User: A phenylalanine sits on a loop at this site, with the binder gathered around it. The target is a lipocalin-like domain-containing protein from Bacteroidota.

Target: MLLLGLFCGCTHTETVVYTPPQNIETLIAGDSTKVWKLAKRFNGATRMNMEGCFMSYRQSFTRSKTVSDTNGLHKNCGESVVGQWEITADSIGHHYIKIKSDQYPSLLNQPQDFKLFKILYASQDSLQLSFVHNQFGTRRRITDLLVREDLVVEDRNFHH

Starting minibinder: MKLIKVYKVRDEDNRKFDLEVYEDDDGKLYASIWGAMWPKIIDKKFDNLDEVIEYLRKNYKFI

Computed backbone of the complex, before any changes:
């Protein structure tokens, strides 16, 4: 019996490390500005309905390292987040979009003025991000599949 | 603290939101709305679900 297989199969918290392409900043921000829209959102393994403010959400990244979104243009979607972005990495080698905004402490009820979005995949057309949302002690791993704004997405209006 | 209830609600423009209700160890209730890309936390503690509904009904229709 190969007992090593039993232990290796249970410790996947550090399994897959995605290394973004060297041109990651160009993939995110294009030549000057690039706009992304939400194609899918998952809460854990469960695909969320594309409803409310998710359908209208657009996020713009610039080569000058600013980031903004469109929430504030839509009633009841909350304020637009405006801030700065950069690419960071942790000691394991995971890469993140770090967004710094003075709005985050109040918006997310947290002391930090930044949030880390783990990069799971990036291409010209797609940006897959993951982050933990912690609310009232309940933690959720959210996975966003973003696509460039002008891309037609089949089944984007998903509803259970 | 634990999630105990989710209501589907609409605002006056028919945008759909999920109203989440949490309960702490002392039985106090807290509410948030998944209406933007981030939950909107209601800055109020509630004693029961009826209070949550009455408070949110001022701005939302429950589905």
């Amino acid at each position: 019996m190969l007992l090593l297989g039993l232990f290796c199969g249970c410790t996947h918290t550090e399994t897959v490390v995605y290394t973004p392409p060297q041109n990651i900043e160009t993939l995110i921000a294009g030549d000057s500005t690039k706009v992304w829209k939400l194609a899918k959102r998952f809460n854990g393994a469960t695909r969320m309905n594309m409803e409310g403010c998710f359908m209208s959400y657009r996020q713009s990244f610039t080569r000058s390292k600013t980031v903004s979104d469109t929430n504030g243009l839509h009633k009841n979607c909350g304020e637009s987040v405006v801030g700065q972005w950069e690419i960071t990495a942790d000691s394991i080698g995971h890469h993140y979009i770090k967004i710094k905004s003075d709005q985050y402490p109040s918006l997310l009820n947290q002391p930090q003025d930044f949030k880390l979005f783990k990069i799971l995949y990036a291409s010209q057309d797609s940006l897959q991000l993951s982050f933990v949302h912690n609310q009232f002690g309940t933690r959720r791993r959210i996975t966003d599949l973003l696509v460039r704004e002008d891309l037609v997405v089949e089944d984007r209006n998903f509803h259970h | 603290m634990k999630l105990i209830k989710v209501y589907k609600v609409r605002d006056e423009d028919n945008r759909k939101f999920d109203l989440e209700v949490y309960e702490d160890d002392d039985g106090k209730l807290y509410a948030s709305i998944w209406g933007a890309m981030w939950p909107k936390i209601i800055d109020k503690k509630f004693d029961n679900l009826d209070e949550v509904i009455e408070y949110l009904r001022k701005n939302y229709k429950f589905i």

Expert: That is target F136. Nearby, the binder's loop from G35 to P39 reaches into a largely hydrophobic pocket. Every structure here, and every gain, loss or tie, is a computational estimate rather than a measurement. Each variant swaps binder residues in the parent, the best design so far.

User: Loop E12 pairs with target K75, strand E20 with target R140, and G35 hydrogen-bonds to the backbone of target C53. Before I order E12->W, E20->I and G35->A, do they hurt binding?

Expert: Yes, predicted binding suffers badly, and no reliable pose emerges. Salt bridges go, and alanine may crowd the close backbone approach, but the effects cannot be separated.

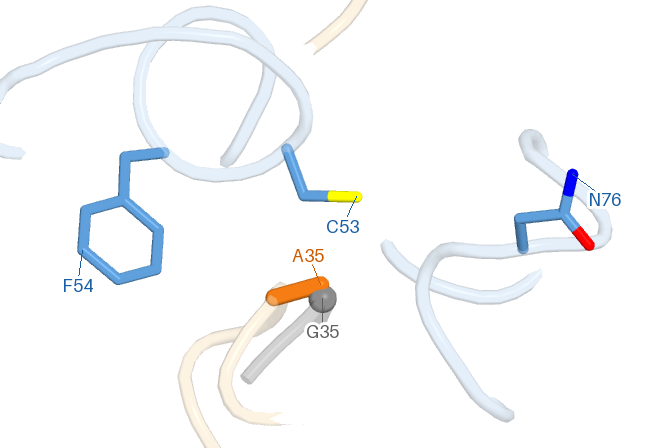
G35->A near target C53, F54 and N76, with the old side chain gray, the new one orange and target residues blue. Here and below, any dashes link polar atoms that lie close in one sampled model; the text goes by what most predictions agree on, which may be fewer bonds.

User: Strand Y30 rests on target F136, and strand W34 on target M48, H133 and R140. Do Y30->L, W34->H and G35->H strengthen or weaken the complex?

Expert: They are predicted to weaken it, leaving its geometry uncertain. Histidine probably covers less surface than tryptophan and needs more room than glycine.

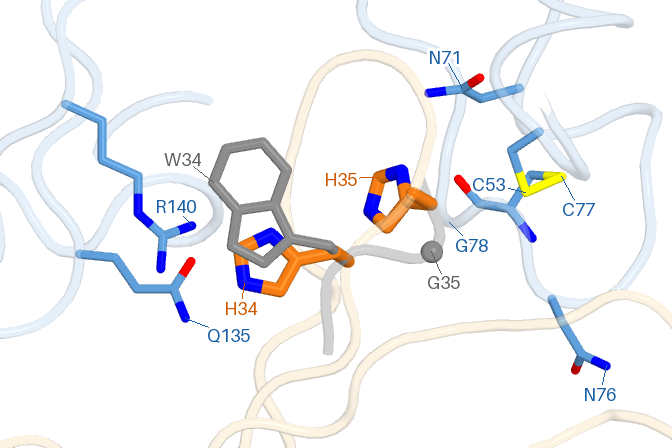
G35->H and W34->H near target C53, Q135 and R140.

User: On the second strand, F17 touches target C53 and N76, while Y22 touches target F136 and T138 and hydrogen-bonds to R140. Does the variant with F17->Y and Y22->M retain less affinity than the parent?

Expert: Yes, it is expected to retain less, with no dependable placement. Methionine lacks the ring and hydroxyl that may suit this mixed aromatic and polar patch.

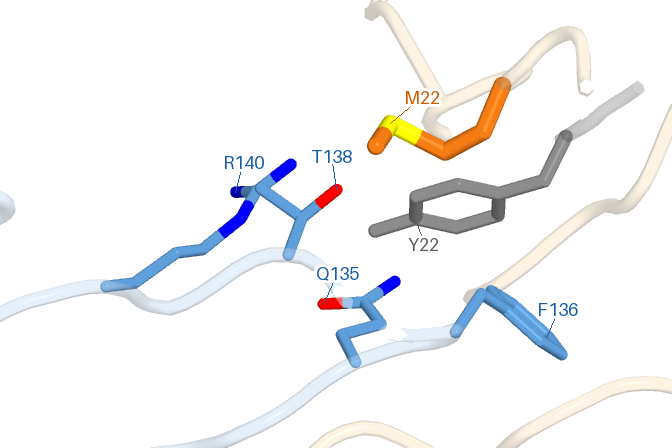
Y22->M near target Q135, F136 and R140.

User: M1 touches target F136, D11 hydrogen-bonds to target N76, and M37 sits among target L38, F54 and Y57. Do M1->Q, D11->L and M37->L disrupt association?

Expert: Yes, severely, in the prediction, and the pose is unresolved. Branched leucine may fit where flexible methionine does only with strain, though either other swap could contribute.

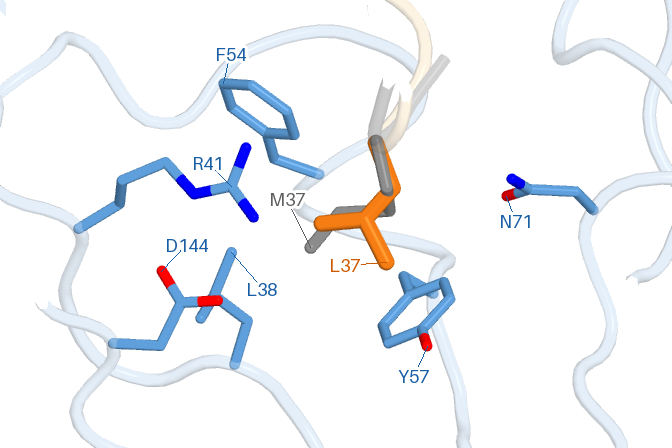
M37->L near target L38, F54 and Y57.

User: Strand residues L3 and K16 only graze the target, at R140 and at E51 and G52 respectively. Is it correct that L3->A, D11->N and K16->D outperform the parent?

Expert: Incorrect; they underperform in the modelling, without a clear binding mode. Aspartate at 16 might be repelled by target E51.

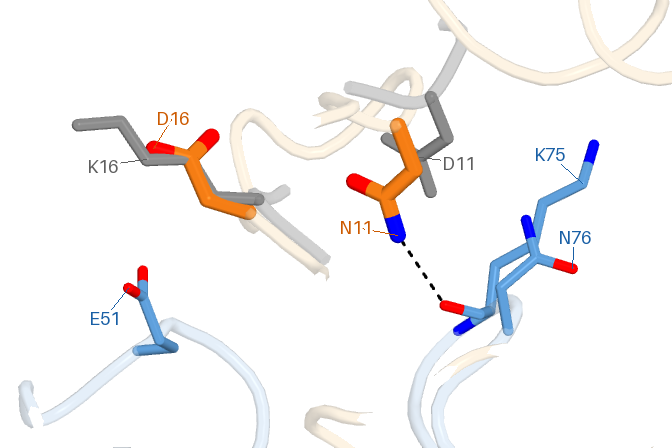
D11->N and K16->D near target E51, K75 and N76.

User: Strand S32 hydrogen-bonds to target Q135. Assess whether S32->A damages binding, together with M1->F beside target F136 and F17->I beside target C53.

Expert: It doesn't; predicted binding is stable, and the parent stays. F1 still touches F136, while I17 and A32 hardly reach the target. New hydrogen bonds, from R15 to the target K75 backbone and D18 to target N49, may offset the losses.

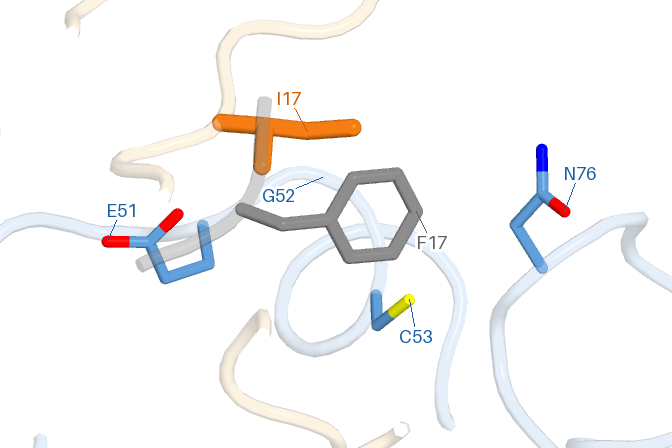
F17->I near target E51, G52 and C53.

User: Loop D13 brushes target K75. Would D13->L hurt, combined with Y22->K by target R140 and M37->E in the pocket?

Expert: Yes, the computed loss is large, and no convincing pose remains. Plausibly, glutamate is costly to bury among hydrophobic side chains, and lysine is unwelcome beside arginine.

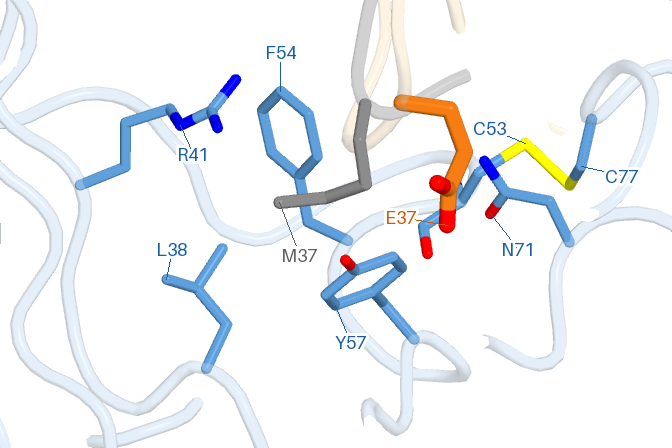
M37->E, laid onto the parent's pose, near target L38, F54 and Y57.

User: Loop A36 touches target C77. Does A36->Y, with L3->I near target R140 and E12->D at the K75 salt bridge, strengthen or weaken the complex?

Expert: The set strengthens the modelled complex and becomes the parent. Y36 lies against both target C53 and C77, and F17 gains contact with target G52. I3 makes no lasting contact and D12 loses the salt bridge, so the ring's added coverage is the likeliest explanation, though it is not isolated.

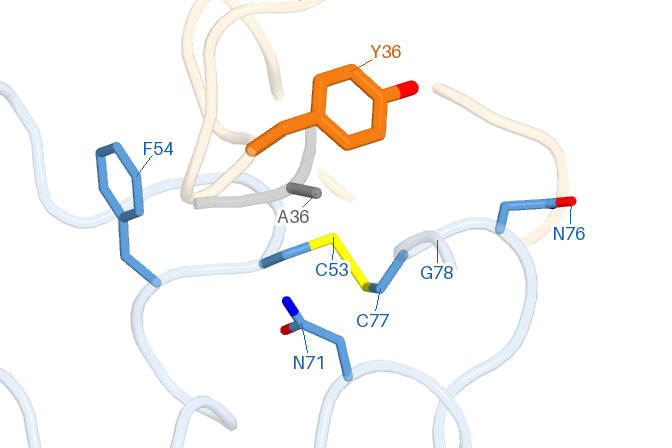
A36->Y near target C53, F54 and C77.

User: In this parent, K16 touches target E51 and bonds to the G52 backbone, while G35 and Y36 both meet target C53. Do K16->E, G35->L and Y36->M leave less affinity?

Expert: Yes, far less is predicted, and the binder has no settled position. Again an acid approaches E51 and a side chain replaces glycine; losing the ring may add to the cost.

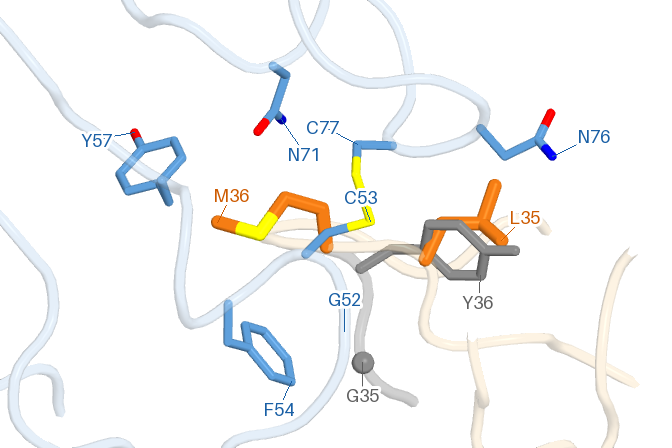
Y36->M and G35->L near target G52, C53 and C77.

User: M1 touches target F136, W34 now spans target M48, H133, Q135, R140 and I142, and Y36 covers the cysteines. Do M1->L, W34->A and Y36->D disrupt association?

Expert: Yes, predicted association drops sharply, with no trustworthy pose. Removing both large rings probably strips away much of the buried surface.

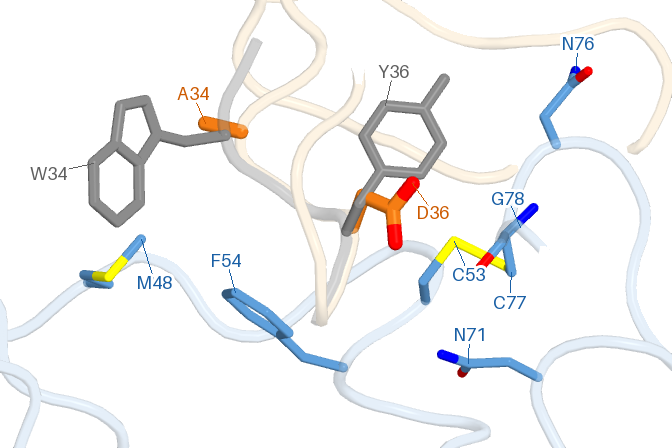
Y36->D and W34->A near target M48, C53 and C77.

User: Y30 and S32 both touch target F136, and S32 bonds to Q135. Is it correct that Y30->I and S32->I, plus Y36->H at the cysteines, beat the parent?

Expert: Incorrect; they are predicted to fall short. Both isoleucines touch F136, but S32's hydrogen bond goes, as do Y22's contacts with Q135 and F136. H36 trades cysteine packing for a bond to the target N76 backbone, perhaps a poor exchange.

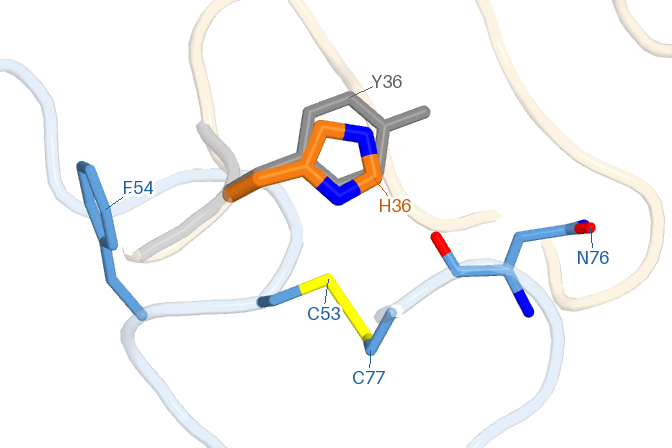
Y36->H near target C53, N76 and C77.

User: D11 now only skims target N76. Strand R15 touches target G52 and C77 and bonds to the K75 backbone. Assess whether D11->E and R15->K damage binding.

Expert: They do; modelled binding suffers greatly. E11 reaches N76, and K15 keeps the K75 bond and touches C53. However, K16 and F17 lose hold of G52, suggesting that arginine's broad, flat end helps seat this strand.

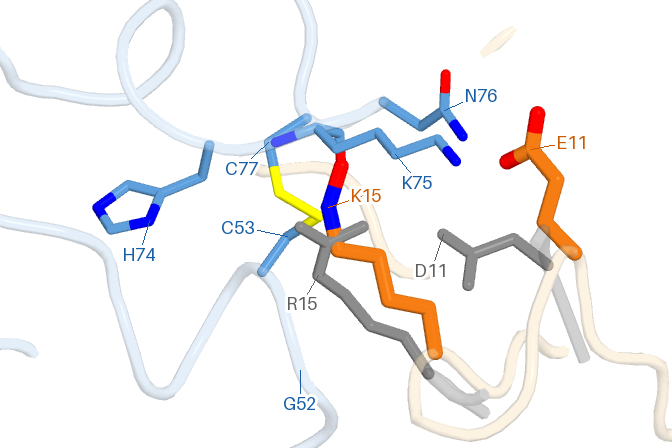
R15->K and D11->E near target G52, C53, K75 and N76.

User: E20 pairs with target R140, and M37 lies among target L38, F54 and Y57. Before I order E20->D and M37->R, do they hurt?

Expert: Yes, heavily, by prediction, and the pose is indeterminate. Charge of either sign at 37 seems poorly suited to this pocket, although the shorter acid may also matter.

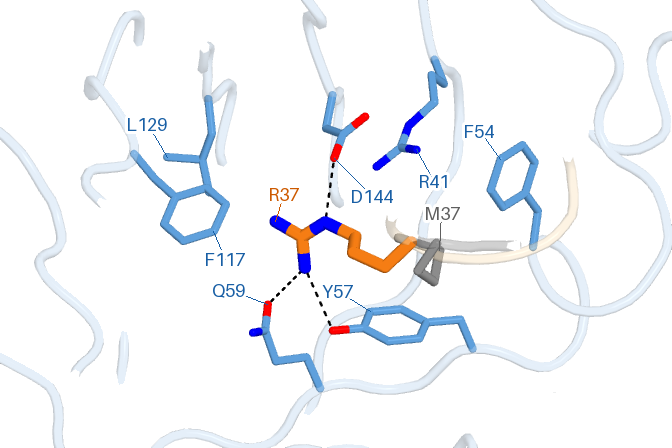
M37->R near target R41, F54 and Y57.

User: D11 and strand A31 make only glancing contact, with target N76 and F136 respectively. Do D11->F and A31->E strengthen or weaken the complex?

Expert: They greatly weaken the predicted complex, which has no well-defined arrangement. Such slight contacts don't explain it; the binder's own fold might be disturbed.

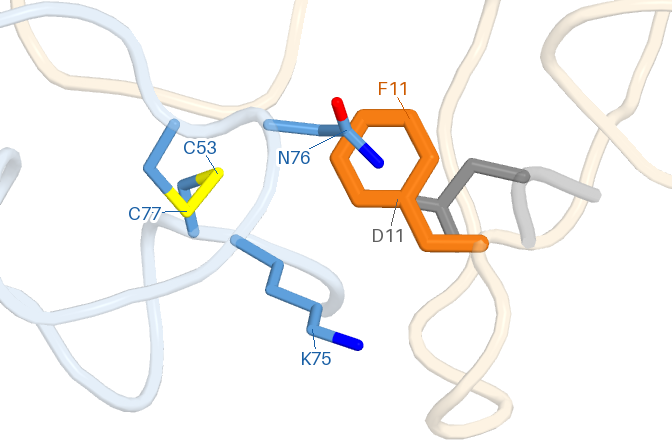
D11->F near target K75, N76 and C77.

User: D12 skims target K75 and N76, and loop W38 sits against target L107, L108, K115, F117 and F131. Do D12->E and W38->F leave less affinity?

Expert: No, the variant is expected to hold more and becomes the parent. E12 regains the K75 salt bridge and bonds to N76. F38 adds target Y104 and leaves K115. Longer reach at 12, a snugger ring at 38, or both could be responsible.

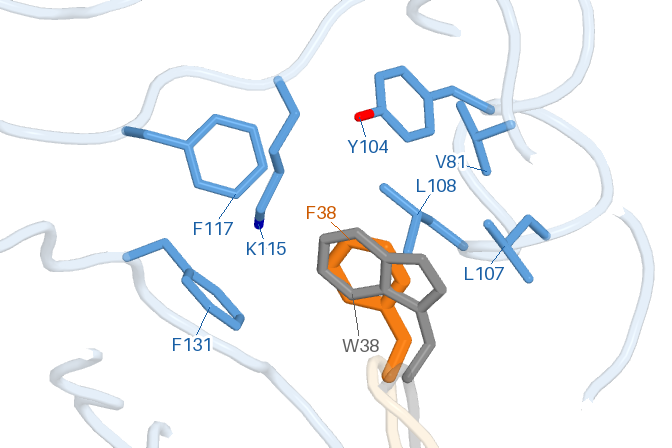
W38->F near target Y104, L107, L108, F117 and F131.

User: K16 touches target E51, E20 pairs with target R140, and Y30 rests on target F136. Do K16->Y, E20->Q and Y30->H disrupt association?

Expert: No, predicted association is promoted, and these swaps are kept. Y16 retains the backbone bond to target G52, H30 stays on F136, and Q20 gives up the salt bridge. Elsewhere, K8 pairs with target E51, and R15 trades its K75 bond for bonds to target G52 and S56. The gain may be indirect, with no single swap clearly responsible.

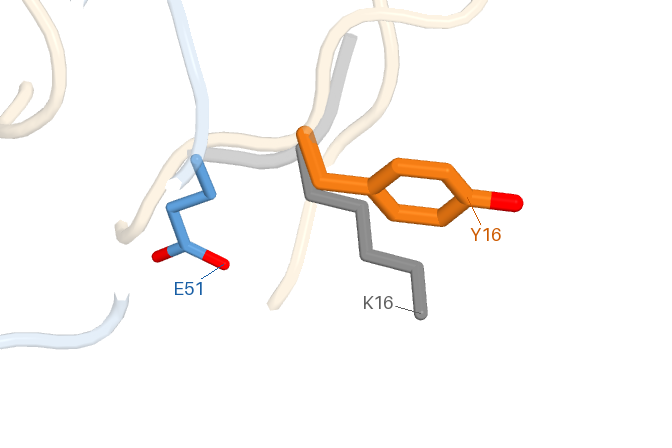
K16->Y near target E51.

User: Which design is best overall, and what does this target want?

Expert: That variant, with a confidently modelled interface and far better predicted binding than the start. It carries L3->I, K16->Y, E20->Q, Y30->H, A36->Y and W38->F.

Final sequence: MKIIKVYKVRDEDNRYFDLQVYEDDDGKLHASIWGYMFPKIIDKKFDNLDEVIEYLRKNYKFI

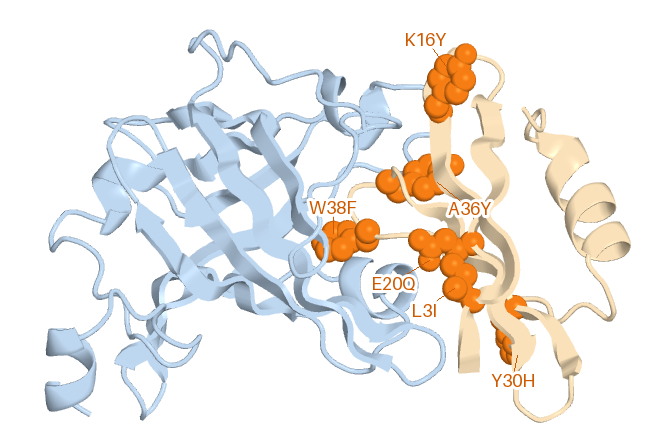
The final complex, with the target pale blue, the binder pale orange and side chains that differ from the start as orange spheres.

Since swaps come in groups, each preference is an inference. The predictions favor an interface carried by binder positions 34 to 38: tryptophan across target M48, H133 and R140; glycine against the C53 backbone; tyrosine over C53 and C77; methionine among L38, F54 and Y57; and phenylalanine among Y104, L107, L108, F117 and F131.

Around that core, they favor binder Y22 and a ring at 30 beside target F136, R15 along target G52, and E12 reaching target K75. The salt bridge from 20 appears dispensable. They argue against any side chain at 35, charge or branching at 37, smaller residues at 34 and acids at 16. Every variant replacing D11 also fares worse, although its contacts do not show why.